# Substitutions in a nanobody against a DUF2218 domain-containing protein

The target was a DUF2218 domain-containing protein from Alphaproteobacteria.

Target sequence: MSEPVTLLAEARVETPAASRYLAQLCKHWSHKFPETVFSPERGVVPFGEGRSATFEADAEGLTLRVAAPDLARLTRLEAVVAEHLTRFAARENLGGIAWTRLA

Starting nanobody, numbered sequentially along the chain: QVQLQESGGGLVQPGGSLRLSCAASGFTGDNYAIGWVRQAPGEGREWVSAIFAKDGSTYYADSVKGRFTIARDNVKNTLYLLMDSLKSDDTAVYYCARVDFPTRRGNPLRYYWGQGTQVTVSS

The predicted pose of the binder on its target:
Amino acid sequence: MSEPVTLLAEARVETPAASRYLAQLCKHWSHKFPETVFSPERGVVPFGEGRSATFEADAEGLTLRVAAPDLARLTRLEAVVAEHLTRFAARENLGGIAWTRLA
Amino acid sequence: QVQLQESGGGLVQPGGSLRLSCAASGFTGDNYAIGWVRQAPGEGREWVSAIFAKDGSTYYADSVKGRFTIARDNVKNTLYLLMDSLKSDDTAVYYCARVDFPTRRGNPLRYYWGQGTQVTVSS
């Protein structure tokens, strides 16, 4: 039971602009986290210390996934990613972003 | 098992060209990106370019757009980076790298690295 734990959470947001938000999120973080890499459909932002965000876009929406080594950092990362997406999507009014913890 | 081995680095004058190669093996599936990451002295690693396996789309860092071209030969399992119009700021160790994206079933984000090849752009 001494093995490191990776906690995961996922959210799905319906939007016709998923690829645009993906690019905005990844480009925003690429300046501080230059190991960020993305395409129109997929992106990853490694925040370090076992923390990351990944994004998957399709025609109907954007899937957000976050990973962290403990619950406190996972919860903080959920909030950070949701806040940034809400800001980039201000014109669309996406509503609340609901996170589901993955087993 | 994914294995990556780079070659093709060297010393070149500003404005010159180089081609980097990466022999790559152990690939399965298409849920990954593969490309080139560089690290200049005293700096962190930066993705320079990548190909996304699922749809073939490419990524280029702003600092190399229009000067670098990534290519993949699936018959030879070789990844290339064609570097033109080289500048002193391009001096770095260049790593062939692959990132596997997490899946809904909980597979983690995972990186694979080659040993690196030095590129030096100097008069």
């Amino acid at each position: 039971m001494s093995e490191p734990v990776t906690l995961l959470a996922e959210a799905r947001v319906e939007t016709p602009a998923a690829s645009r938000y993906l690019a905005q999120l990844c480009k925003h973080w690429s300046h501080k986290f230059p190991e960020t890499v993305f395409s129109p459909e997929r992106g990853v932002v490694p925040f370090g210390e076992g923390r990351s965000a990944t994004f998957e876009a399709d025609a109907e929406g954007l899937t957000l996934r976050v990973a962290a080594p403990d619950l406190a950092r996972l919860t903080r990362l959920e909030a950070v990613v949701a806040e940034h997406l809400t800001r980039f999507a201000a014109r669309e009014n996406l509503g609340g972003i609901a996170w589901t913890r993955l087993a | 098992q994914v294995q990556l081995q780079e070659s093709g680095g060297g010393l070149v004058q500003p404005g010159g060209s180089l081609r980097l190669s990466c022999a790559a093996s152990g690939f399965t599936g298409d849920n990954y990106a593969i490309g080139w990451v560089r690290q200049a002295p005293g700096e962190g690693r930066e993705w320079v370019s990548a190909i996304f396996a699922k749809d073939g789309s490419t990524y280029y860092a702003d600092s190399v757009k229009g000067r670098f071209t990534i290519a993949r030969d699936n018959v030879k399992n070789t990844l290339y980076l064609l570097m033109d119009s080289l500048k002193s700021d391009d001096t770095a160790v260049y790593y062939c790298a692959r990132v596997d994206f997490p899946t809904r079933r909980g597979n983690p984000l995972r990186y694979y690295w080659g040993q690196g090849t030095q590129v030096t752009v100097s008069s």

All structures and binding effects described here were predicted by computation, and none was measured.

## T103V

T103V, in CDR3, produced a predicted gain in complex formation over the starting design. Threonine had no stable partner, whereas valine lightly touched target L8, a neighbor that may suit a fully nonpolar side chain. The pose also shifted: binder K54 and D55 settled against target R42, with D55 forming a salt bridge, while binder N31, R45 and E46 lost contacts. The gain therefore need not have been local. This variant became the baseline.

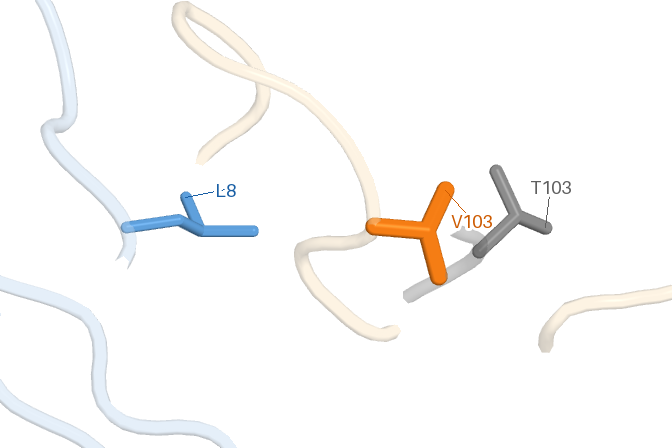
T103V beside target L8, with the old side chain gray, the new one orange and target residues blue. Each close-up shows one of several predicted models, with close polar atoms joined by dashes; the text follows the consensus of the predictions, so the two can differ.

## Y111I

The predicted effect of Y111I, in CDR3, on binding was neutral. Isoleucine kept the tyrosine's packing against target E35 and P46 but lost its hydrogen bond to the E35 backbone. A new backbone hydrogen bond between binder R105 and target A103 may have compensated. The baseline was unchanged.

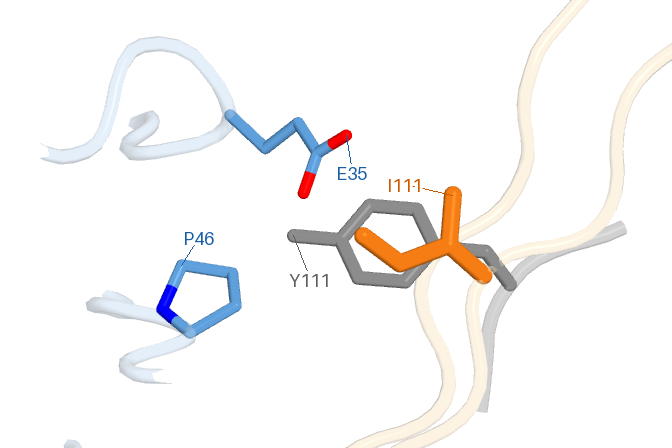
Y111I with target E35 and P46.

## P108A

Computed affinity following P108A turned out about the same. Both residues only grazed target T6, suggesting that CDR3 did not depend on this proline ring. Binder R105 gained a backbone hydrogen bond with target A103, and binder Y111 left target P46. The substitution was not kept.

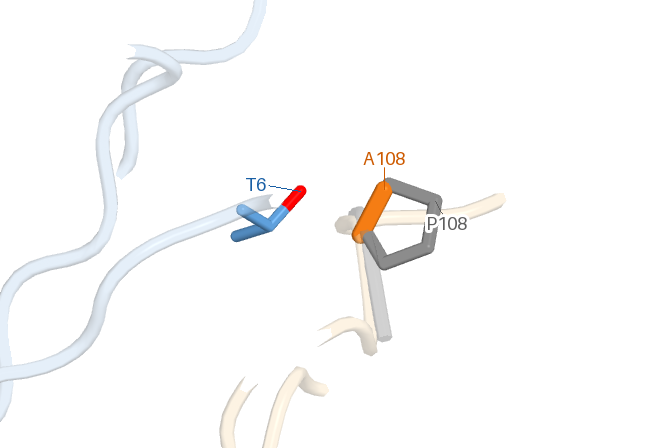
P108A beside target T6.

## Y111K

Introducing Y111K was predicted to lower binding sharply. Lysine formed a salt bridge with target E35, but gave up the tyrosine's hydrogen bond and its packing against target E35 and P46. Binder R105 also lost target V5. Since isoleucine had been tolerated, nonpolar packing appeared to matter more here than charge pairing. The baseline retained tyrosine.

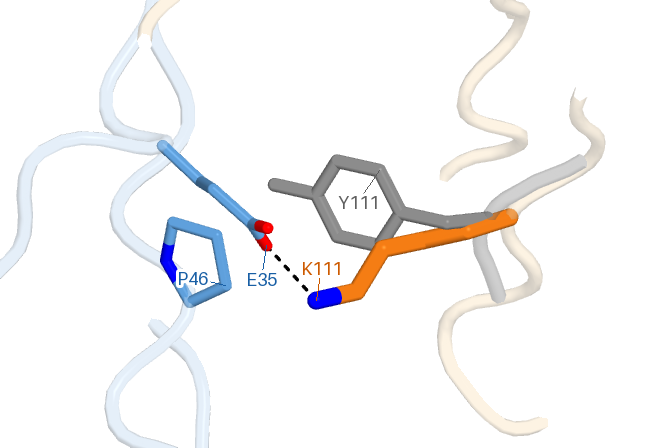
Y111K with target E35 and P46.

## A50I/D55K/G106H

Judged against the baseline, A50I/D55K/G106H brought a large reduction in modelled binding. In CDR2, I50 made fuller contact with target V37 than alanine had, but K55 lost the aspartate's salt bridge and packing with target R42 and only brushed target E41. In CDR3, H106 lost the glycine's backbone hydrogen bond with target T6, perhaps because that geometry left little room for a side chain. The step did not separate these effects, and the variant was dropped.

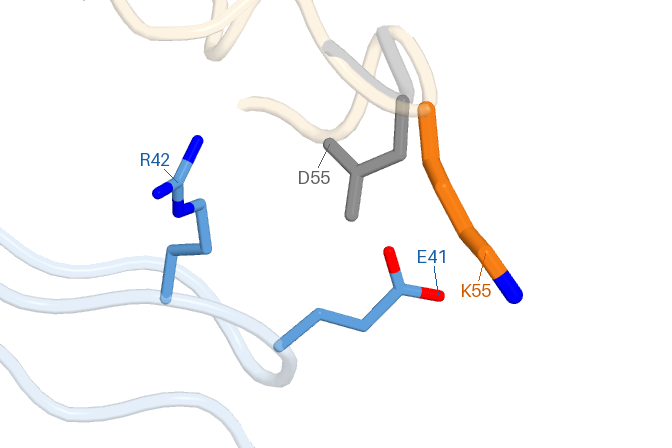
D55K with target E41 and R42.

## F101I/R104L/R105Y

Relative to the baseline, F101I/R104L/R105Y did not appreciably alter the predicted association. Within CDR3, I101 kept target V44 and added T54, while L104, like arginine, scarcely reached target L8. Y105 held target V5 and A103 but not L7, and binder P102 lost its packing against target L8. These changes may have offset one another, and none was carried forward.

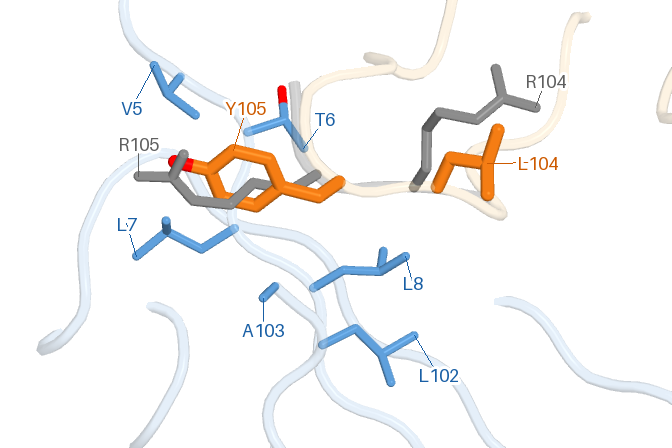
R105Y and R104L with target V5, T6, L7, L8, L102 and A103.

## L109P

For L109P, the predicted consequence for complex formation was a loss. This CDR3 leucine had rested on target strand residues V44, P46 and S52, whereas proline met V44 and T54. The pose shifted, separating binder K54 and D55 from target R42 and restoring the starting contacts of binder N31, R45 and E46. Proline's shorter reach or constrained backbone may have been responsible. Leucine was retained.

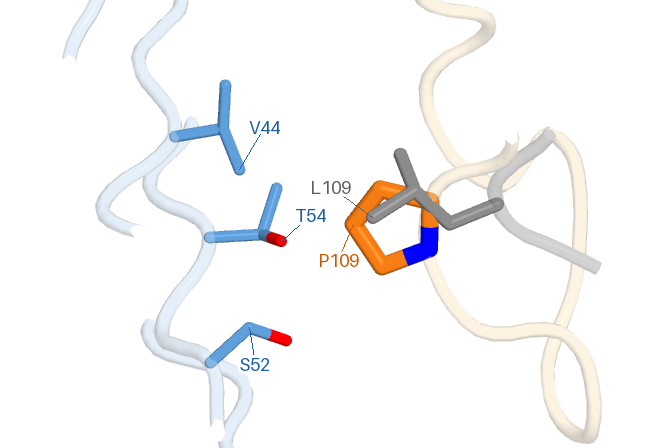
L109P with target V44, S52 and T54, the old binder laid onto the new pose.

## F101Y

The effect of F101Y on computed binding was favorable. The CDR3 tyrosine preserved the phenylalanine's contact with target V44 and extended to T54, although binder R105 lost target L7. A ring with a polar tip plausibly suited this valine and threonine surface. Isoleucine had also reached T54 without a net gain, but alongside other substitutions. F101Y joined T103V in the baseline.

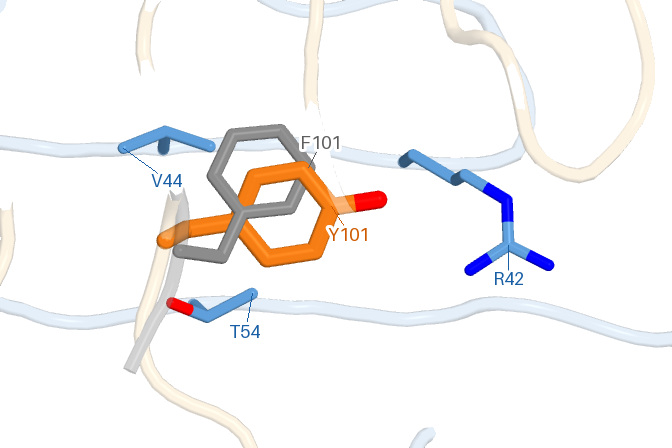
F101Y with target R42, V44 and T54.

## D55I/N107E/Y111I

Predicted affinity following D55I/N107E/Y111I turned out higher. I55 gave up the salt bridge to target R42 but lay against both E41 and R42, and removed a negative charge from beside E41. E107, like asparagine, only skimmed target T6, and I111 again covered target E35 and P46. Binder W47 gained a hydrogen bond to the target T36 backbone, while binder K54 and Y59 lost target R42 and V37, respectively.

Relief of charge repulsion was a plausible explanation, given that Y111I alone had been neutral, but neither D55I nor N107E was isolated. All three entered the baseline.

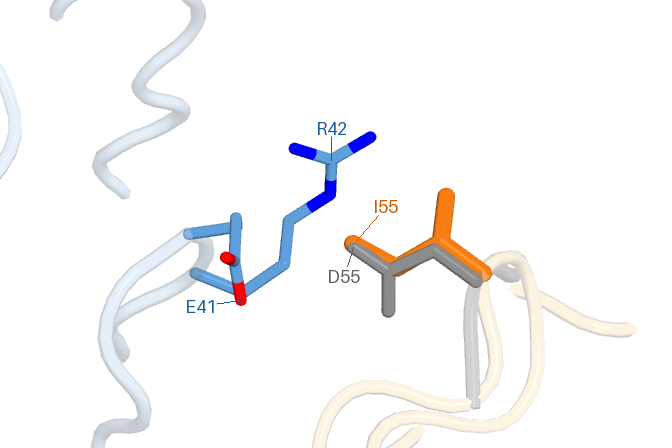
D55I with target E41 and R42.

## V103Y

Introducing V103Y greatly lowered predicted binding. Valine had made slight contact with target L8, R65 and L102. The tyrosine variant could not be placed reliably on the target, so its contacts offered no explanation, although the ring may simply have been too large. Valine stayed.

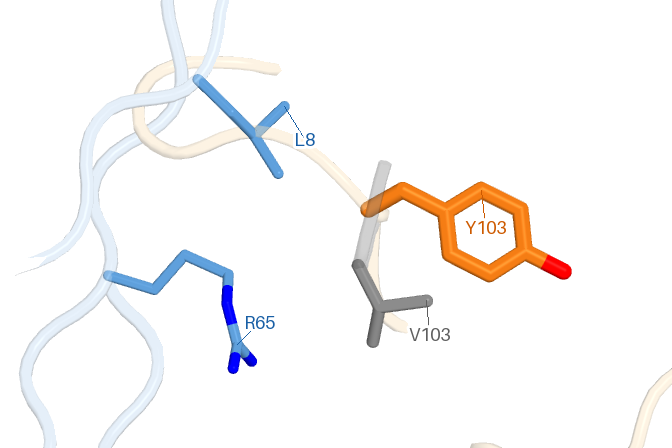
V103Y with target L8 and R65, the variant laid onto the earlier design's pose.

## R104I

Judged against the baseline, the modelled effect of R104I was neutral. Arginine and isoleucine each made only glancing contact with target L8, suggesting that the charge at this CDR3 position contributed little. The substitution was not adopted.

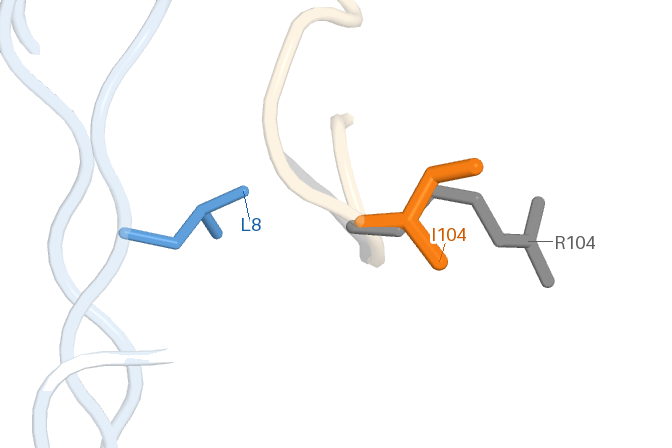
R104I beside target L8.

## P102W

Relative to the baseline, P102W markedly weakened the predicted association. Proline had sat against target L8, whereas tryptophan lay on target R65. Binder W113 gained target E35, but binder F52, Y101 and R105 lost target V44, T54 and V5, respectively. The bulky ring in CDR3 probably disturbed packing well beyond its own site. Proline was kept.

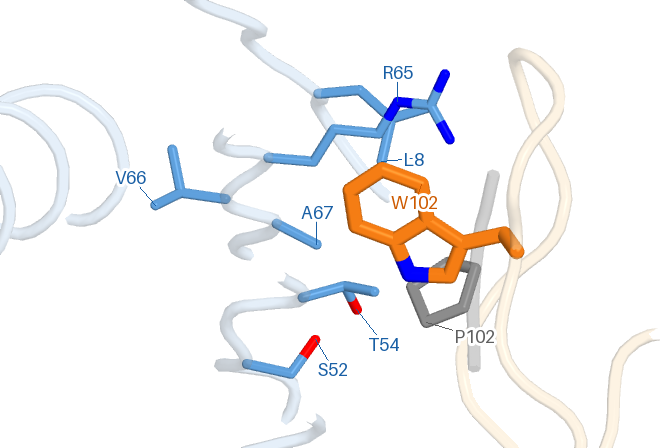
P102W with target L8, S52, T54, R65, V66 and A67.

## R105V

R105V led to a large predicted loss in complex formation. The CDR3 arginine had spanned target V5 and A103, near opposite ends of that chain, whereas valine reached only A103. Binder F52 also lost target V44. Valine appeared too short to bridge the two segments and was not retained.

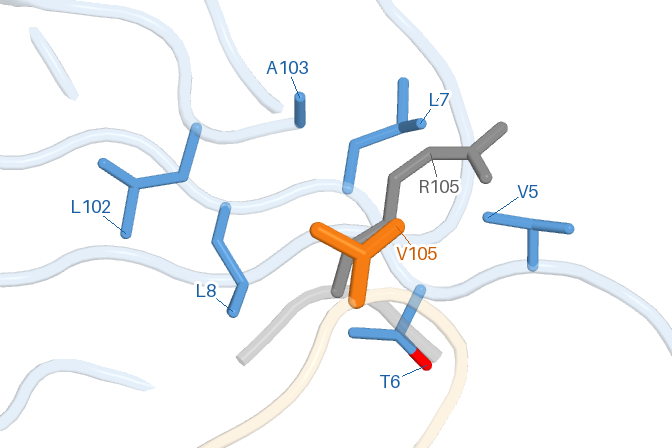
R105V with target V5, T6, L7, L8, L102 and A103.

## R105Y

The computed effect of R105Y on binding was neutral. Tyrosine maintained the contacts with target V5 and A103 and added target L7 and L102. Together with the valine result, this suggested that reach mattered more than positive charge, and that further packing added little. The baseline kept arginine.

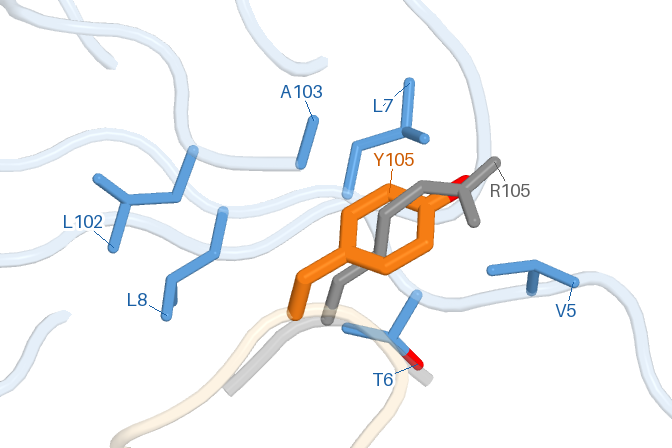
R105Y with target V5, T6, L7, L8, L102 and A103.

## S57N/P102G/I111T

Predicted affinity following S57N/P102G/I111T turned out far lower, and the nanobody took a different pose. In CDR2, the hydrogen bond from S57 to target S39 gave way to one from N57 to target E10. G102 had no lasting contact in place of the proline's with target L8, and T111 left target E35 and P46, only grazing target A103. Reduced nonpolar surface and a more flexible CDR3 may have contributed, but no single substitution could be blamed. The baseline stood.

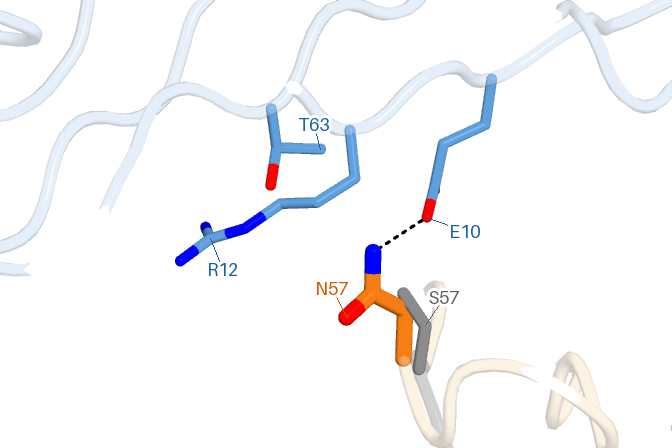
S57N with target E10, R12 and T63, the old binder laid onto the new pose.

## R104M

Introducing R104M was predicted to leave binding intact. Methionine, like arginine and isoleucine, only brushed target L8, consistent with a peripheral role for this side chain. It was not carried forward.

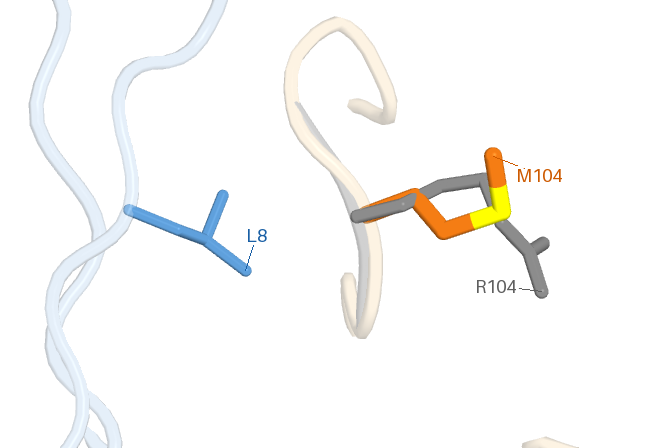
R104M beside target L8.

## D55I/F101Y/T103V/N107E/Y111I

The best design overall combined these five substitutions. Its predicted binding was far better than that of the starting design, and its interface was modelled with confidence.

Final sequence: QVQLQESGGGLVQPGGSLRLSCAASGFTGDNYAIGWVRQAPGEGREWVSAIFAKIGSTYYADSVKGRFTIARDNVKNTLYLLMDSLKSDDTAVYYCARVDYPVRRGEPLRIYWGQGTQVTVSS

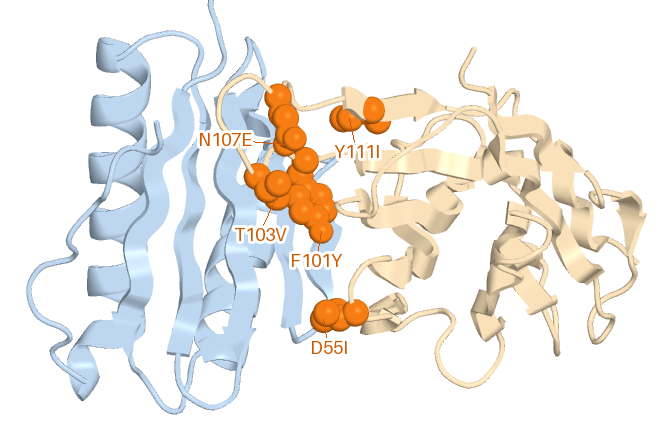
The whole final complex, with the target pale blue, the binder pale orange and side chains that differ from the start as orange spheres.

The predictions favored a binder that covered the target's strands and adjoining loops with aromatic and aliphatic side chains. Framework W47 lay against target E35 and V37 and hydrogen-bonded to the backbone of E35 and T36. In CDR2, F52 covered target V37, F38, S39, R42 and V44, Y59 met target F38, and S57 hydrogen-bonded to target S39. None of these binder residues was varied alone. Isoleucine at binder position 55, against target E41 and R42, was favored as part of a combination.

In CDR3, the predictions favored tyrosine at 101, proline at 102, a compact valine at 103 and leucine at 109. Position 105 was best served by a long side chain, arginine or tyrosine, spanning target V5 and A103, and position 111 by isoleucine or tyrosine against target E35 and P46. Binder G106 supplied a backbone hydrogen bond to target T6, while binder positions 104 and 108 tolerated the substitutions tried. The predictions argued against large aromatic residues at binder positions 102 and 103, a short side chain at 105, proline at 109, and trading the packing at 111 for a salt bridge.